# A minibinder against phosphoribosylanthranilate isomerase

The target, N-(5'-phosphoribosyl)anthranilate isomerase from Burkholderiales: MRTRVKICGLTREADIAQAIEAGVDAIGLICYAGSKRYVDLARAARLRREVPAFVSVVTLFVNPAPDEVRAVLDHVGPDLLQFHGDESPEDCTRYGHRFMRAFRVGAAGLDSAGAIAAACRPYHEAAGWLFDSYSSGYGGSGLTFDHSLLAEVQADAGSRPLVLAGGLNPDNIAQALALVQPWAVDVSSGVESGPGLKSADKMKEFLKRIKKVDDDLHA

The starting binder, 67 residues long: QDYDDLSEDIKRRFEEANERRGADIDFDAEDWRALYVPLRALERRGADPDDETIERAFEIFLSLENQ

Predicted starting complex, target first:
């Protein structure tokens, strides 16, 4: 049982090379101008070309116009779309392309285990459900949200593969994996030296810590 | 520039959201530019954002900043 790893918010070719060397399963390109990690269409296309077979390229959107998504599909060619805003099921499915849907835990209507499970169910066509946070720390744990809020999603056999996100870093990842045991994890700022600037050392340490947890579970 | 000069009313409403959440962000010019993006379509239509729109813009900003 191996935890898959996505590193999001890549903006530089050298950082992509280091993420691949560290052993990621996916990289994320943020196609939303309201992010400090934004890459425009031409930049995303160049970065995409640096990613070899068997590493997935995921493009992230927040409430995009349909023509924006189509332009990315045509000019970047991502393996997976990520919808991180308020996109409806139909907004996600209209392109006929594989996607993940993100849920911001702790936001209005997403502040109980039951509410979160109910919000996810309409997105049954997603290849995965990503759980992120928009709040700072939780309870002194070093985690950004109470992971017990995912309990009903995890108990439901109909749930899509769980991608855990939200403030993950080398220091908290072992605890997060012990609590959630997700299909995959997603990290961005927790392996950076500054917004959109990845740290090779932090990326390597993050992957190493995950491998150790996975190996310990299978020992 | 235009992204750096959000109206004082809109900046105040984002500061209030920051306080309510206990997020303790010291907004710089790049932060204001990011917060403006989801409001841009409303500005083109001459619409003033309601409080729900301000809150959603802030929560998306935090999500992307905090990941």

The site consisted mostly of target loops, including Y32 to R37 and the stretches around V62, D86 and Y134. The binder met it chiefly with its third helix and tail. Structures and outcomes here were all computed, and none was tested by experiment. Each trial was compared with the incumbent, the best design up to that point.

## The third helix and its neighbours

With R21→M + L64→F, trial 1 was predicted to grip the target far worse. Binder R21 had hydrogen-bonded to target Y134, while binder L64 lay against target Y32, L60 and H84. The variant could not be placed reliably, leaving the cause open, although methionine cannot replace arginine's polar tip.

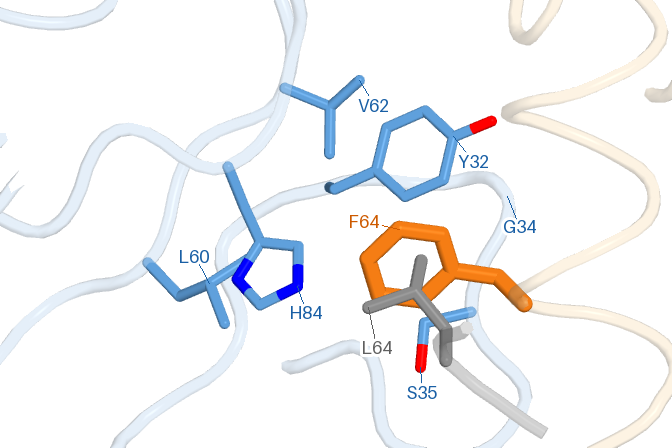
L64→F near target Y32, L60, V62 and H84, with the old side chain gray, the new one orange and target residues blue. Here and below, any dashes link polar atoms that lie close in one sampled model; the text counts only contacts that most of the models share.

In trial 2, A34→R + L64→F was expected to improve binding. The binder shifted: its F64 nestled among target Y32, S35, L60 and V62, a largely hydrophobic patch suited to a ring. Binder R34 lay along target G34 and K36, despite the latter's like charge, and binder R45 engaged target N63 and D86. These gains apparently outweighed lost salt bridges to target K36 and R104. Both swaps were kept, with neither isolated as the cause.

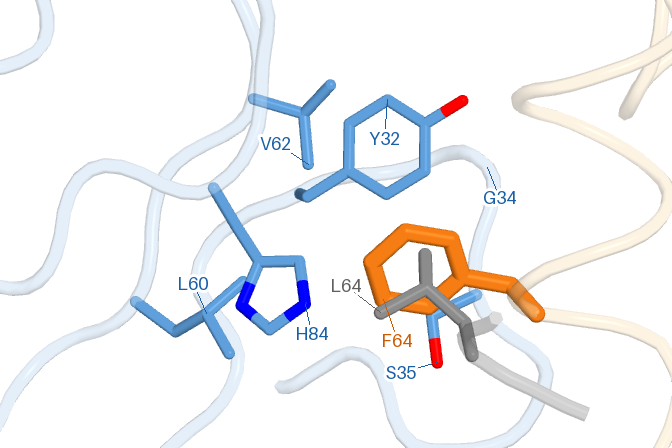
L64→F beside target Y32, S35, L60 and V62.

With R45→Y + I60→F, trial 3 likely ranked far below the incumbent. Binder R45 had formed a salt bridge with target D91 and hydrogen-bonded to the D86 backbone, while binder I60 rested on target Y32 and V62. No dependable pose emerged; the lost charge or the added bulk could have been responsible.

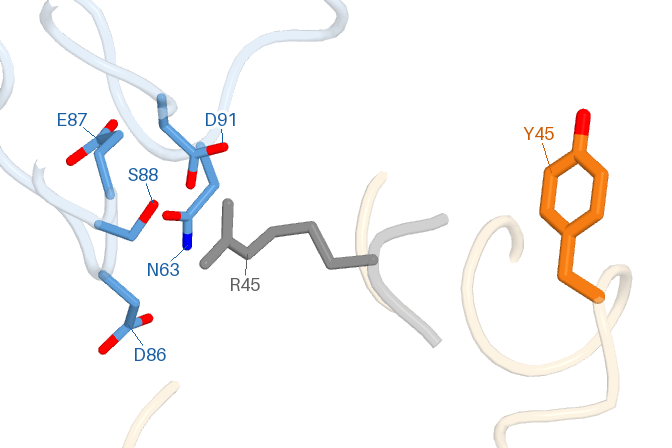
R45→Y, overlaid on the earlier pose, near target N63, D86 and D91.

The N66→K + Q67→Y variant of trial 4 was predicted to bind about equally well. Binder K66 gained a salt bridge to target D132. Binder Q67 had offered only a backbone hydrogen bond, whereas tyrosine reached target C8, I30, L60 and H84 and hydrogen-bonded to D186. Those richer contacts did not explain the tie, and the incumbent stayed.

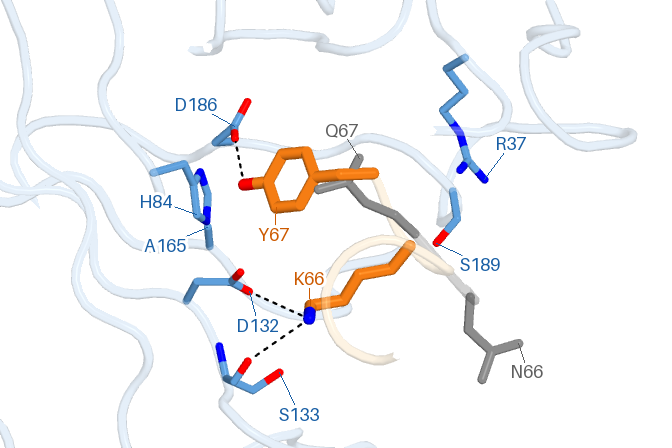
N66→K + Q67→Y near target H84, D132, D186 and S189.

What R34→Y + E65→Q did to predicted binding in trial 5 was weaken it sharply. The swaps removed the binder arginine lying along target G34 and the glutamate paired with target K36. The placement became uncertain, so the lost charge pair was only one possible reason.

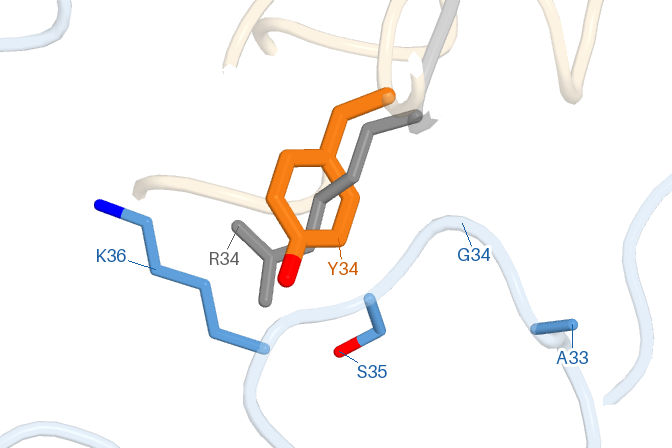
R34→Y, overlaid on the earlier pose, beside target A33 through K36.

Trial 6, R56→K + F64→V, fell far short of the incumbent in modelled binding. Binder K56 preserved the salt bridge to target D86, but binder V64 retained only target Y32 from the ring's former patch. Valine was plausibly too small, though the lysine may have contributed.

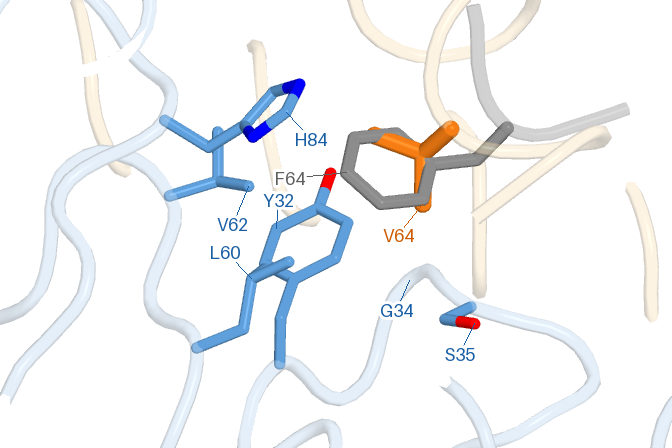
F64→V facing target Y32, S35, L60 and V62.

With R56→Q + E65→D, trial 7 was predicted to hold the target much less well. The shorter binder D65 still paired with target K36, while neutral Q56 lost the bridge to target D86. That made position 56 the likelier source of the drop.

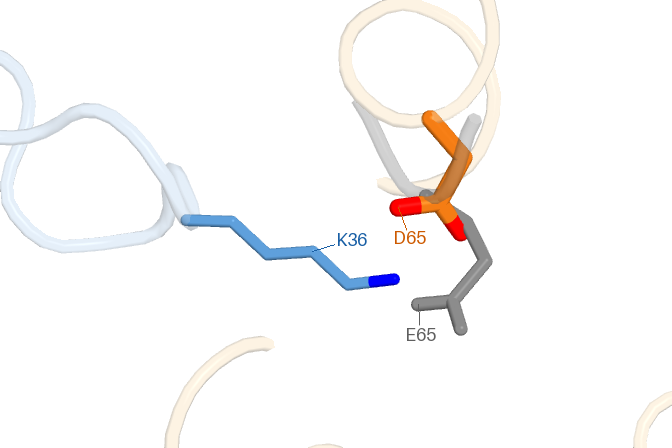
E65→D beside target K36.

## The second helix and the flanking loops

In trial 8, P38→A + D48→P was expected to strengthen binding. Binder position 38 only grazed target Y32 before and after, and position 48 had no lasting contact. Elsewhere, binder R21 and A23 picked up target S136 and Y138. Taking proline out of a helix and putting one into a loop may have steadied the fold. This became the incumbent.

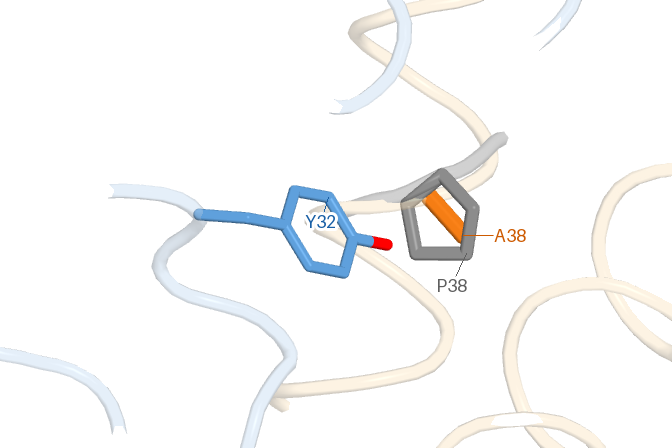
P38→A near target Y32.

With R44→K + E65→M, trial 9 likely ranked below the incumbent. Binder K44 gave up arginine's salt bridge to target E68, and binder M65 held target K36 only through a backbone hydrogen bond. Losing both charge pairs offered a reasonable explanation.

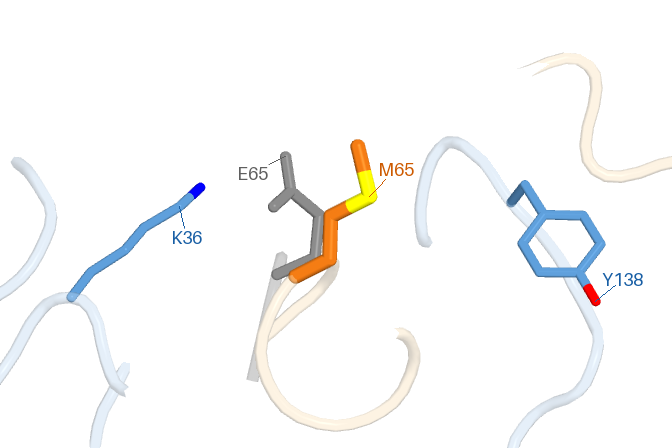
E65→M near target K36 and Y138.

The D24→N + Y36→A variant of trial 10 was predicted to bind better. Neither binder position, in a loop and the second helix respectively, touched the target consistently before or after. Binder F64 regained target L60, a contact lost in trial 8, and binder Q67 made a backbone hydrogen bond to target S189. Any benefit seemed indirect, and both swaps were carried forward.

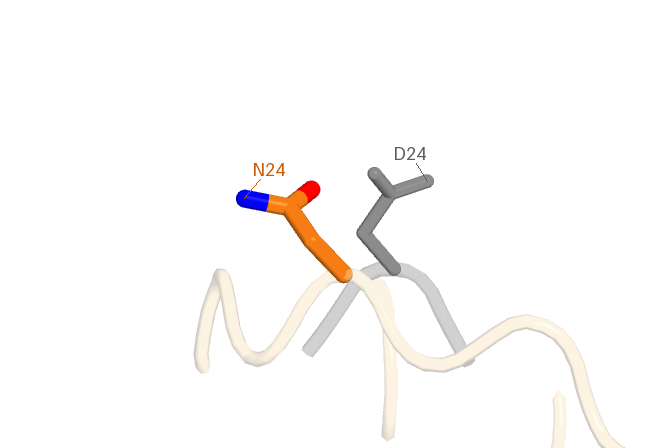
D24→N, with no target residue close enough to draw.

What L42→H + R44→Y did in trial 11 was greatly weaken computed binding. Both binder positions had been marginal: H42 still only skimmed target N63 and D86, and Y44 made no stable contact. Neighbouring binder R45, however, lost its hold on those same target residues, suggesting that the rings disturbed this end of the helix.

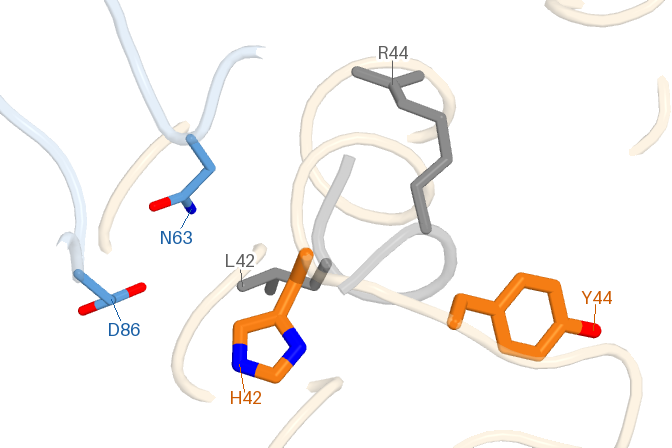
L42→H + R44→Y near target N63 and D86, with the old binder overlaid on the new pose.

Trial 12, V37→D + R56→N, trailed the incumbent badly in predicted binding. Binder V37 had sat against target Y32, A33 and G34; aspartate, which is costly to take out of water, scarcely met them. Binder N56 reduced the salt bridge with target D86 to a hydrogen bond. Either loss could have mattered.

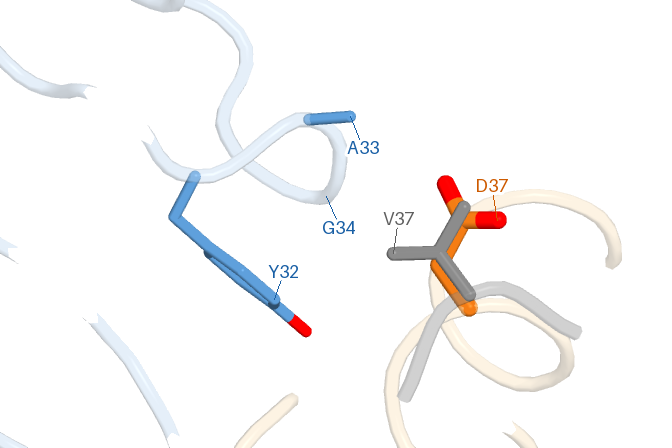
V37→D beside target Y32, A33 and G34.

With A38→F + A41→H, the binder in trial 13 was modelled as gripping far worse. Binder A38 had brushed target Y32, and binder A41 had fitted against target N63. No trustworthy pose was found, perhaps because the helix lay too close to the target to accommodate rings.

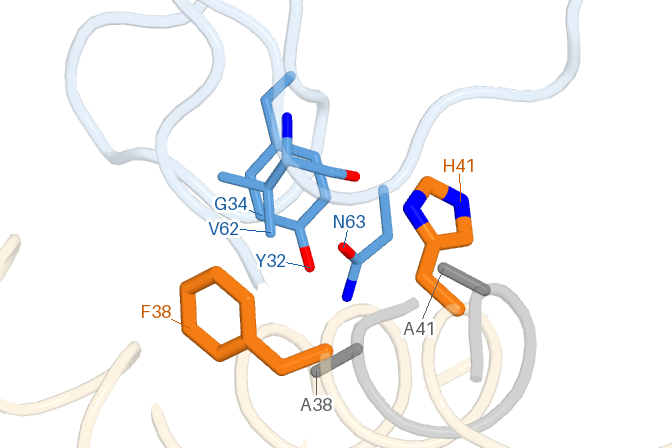
A38→F + A41→H near target Y32, V62 and N63.

## Around target Y134 and the binder's tail

In trial 14, R21→Y + R34→A was expected to weaken binding. Binder Y21 lost the hydrogen bond and most of the packing with target Y134. Binder A34 still touched target G34, but gave up the hydrogen bond to its backbone and the contact with K36. Arginine's reach and hydrogen bonding may have been worth more than relief from the like charge.

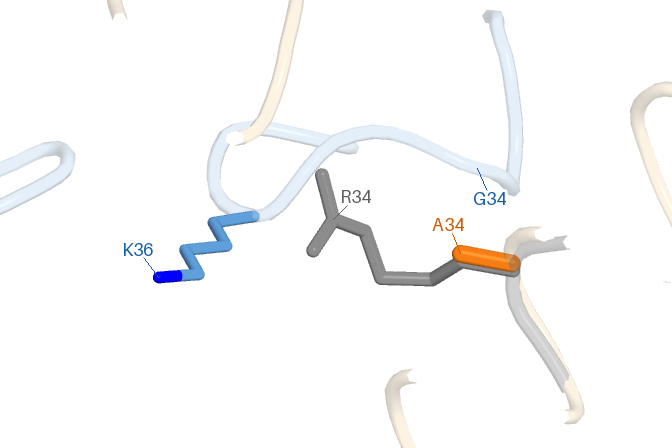
R34→A beside target G34 and K36.

With S63→V + Q67→Y, trial 15 likely ranked alongside the incumbent. Binder V63 settled against target R104 and Y134, where serine had made little contact. Binder Y67 traded target S188 and S189 for C8, L60, H84 and D132, hydrogen-bonding to Q82 and D186. Binder R45 and E59 lost contacts, possibly offsetting the gains, and the swaps were dropped.

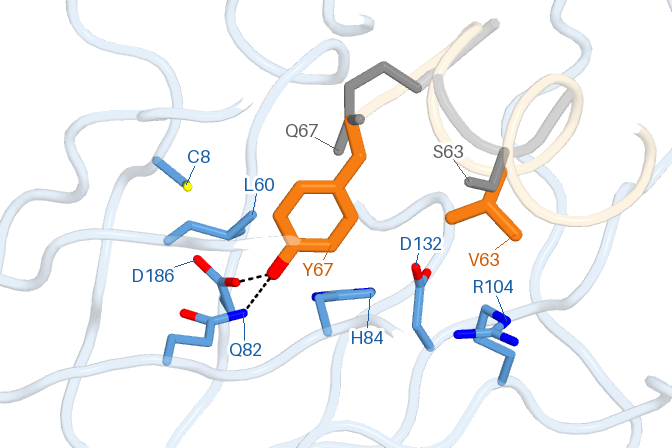
S63→V + Q67→Y near target L60, H84, R104 and D186.

The D4→A + Q67→Y variant of trial 16 was expected to bind about as well as the incumbent, which stayed. Binder position 4 remained off the interface, and binder Y67 again entered the pocket around target C8, L60 and H84. Filling it seemed to bring no net benefit with any partner swap tried.

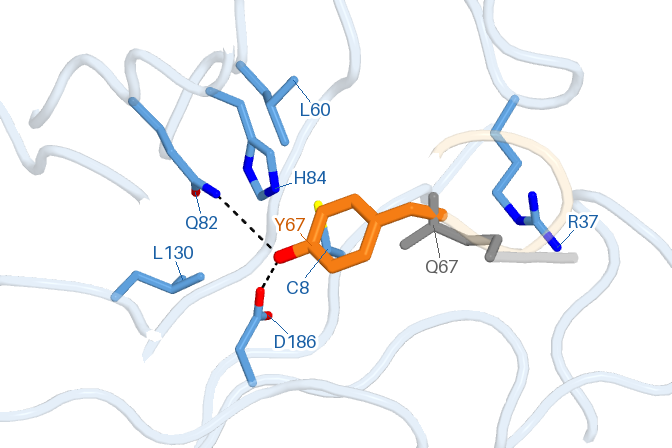
Q67→Y among target C8, L60, H84 and D186.

What L42→Y + F64→I did to predicted binding in trial 17 was weaken it. Binder Y42 gained hydrogen bonds to target N63 and D86, but binder R45 lost its packing on both, as though displaced. Binder I64 kept target Y32, S35 and V62 yet no longer reached L60. Either change could have accounted for the decline.

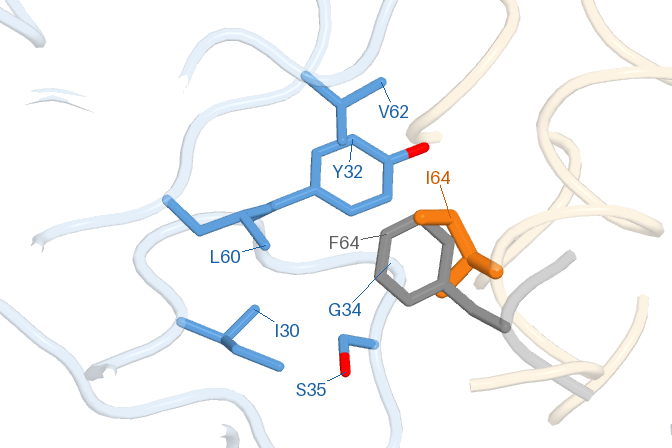
F64→I facing target Y32, S35, L60 and V62.

## The whole interface

The best design came from trial 10 and carried D24→N + A34→R + Y36→A + P38→A + D48→P + L64→F. It was predicted to bind far better than the start, with a confidently modelled interface.

Its sequence: QDYDDLSEDIKRRFEEANERRGANIDFDAEDWRRLAVALRALERRGAPPDDETIERAFEIFLSFENQ

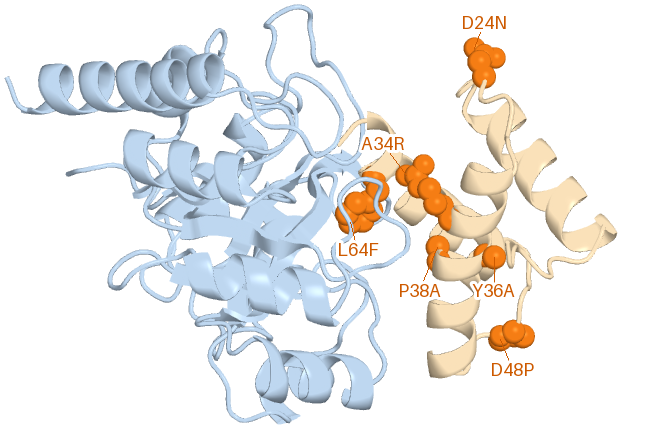
The final complex, with the target pale blue, the binder pale orange and the changed side chains as orange spheres.

What did this target want? Because the swaps came in pairs, each preference remained an inference. The predictions favored a hydrophobic core: binder F64 filling the patch at target Y32, L60 and V62, supported by binder I60 and V37, with small alanines at 38 and 41 where the second helix came close.

Around that core, they favored binder R45 and R56 against the acidic target D91 and D86, binder E65 against target K36, and binder R21 and R34 hydrogen-bonding to target Y134 and the G34 backbone. Changes away from the interface could help too.

They disfavored a smaller side chain at binder 64, an acid at 37, rings crowded into the second helix, and neutral replacements for the charged partners. Extra contacts from the binder's tail brought no predicted advantage.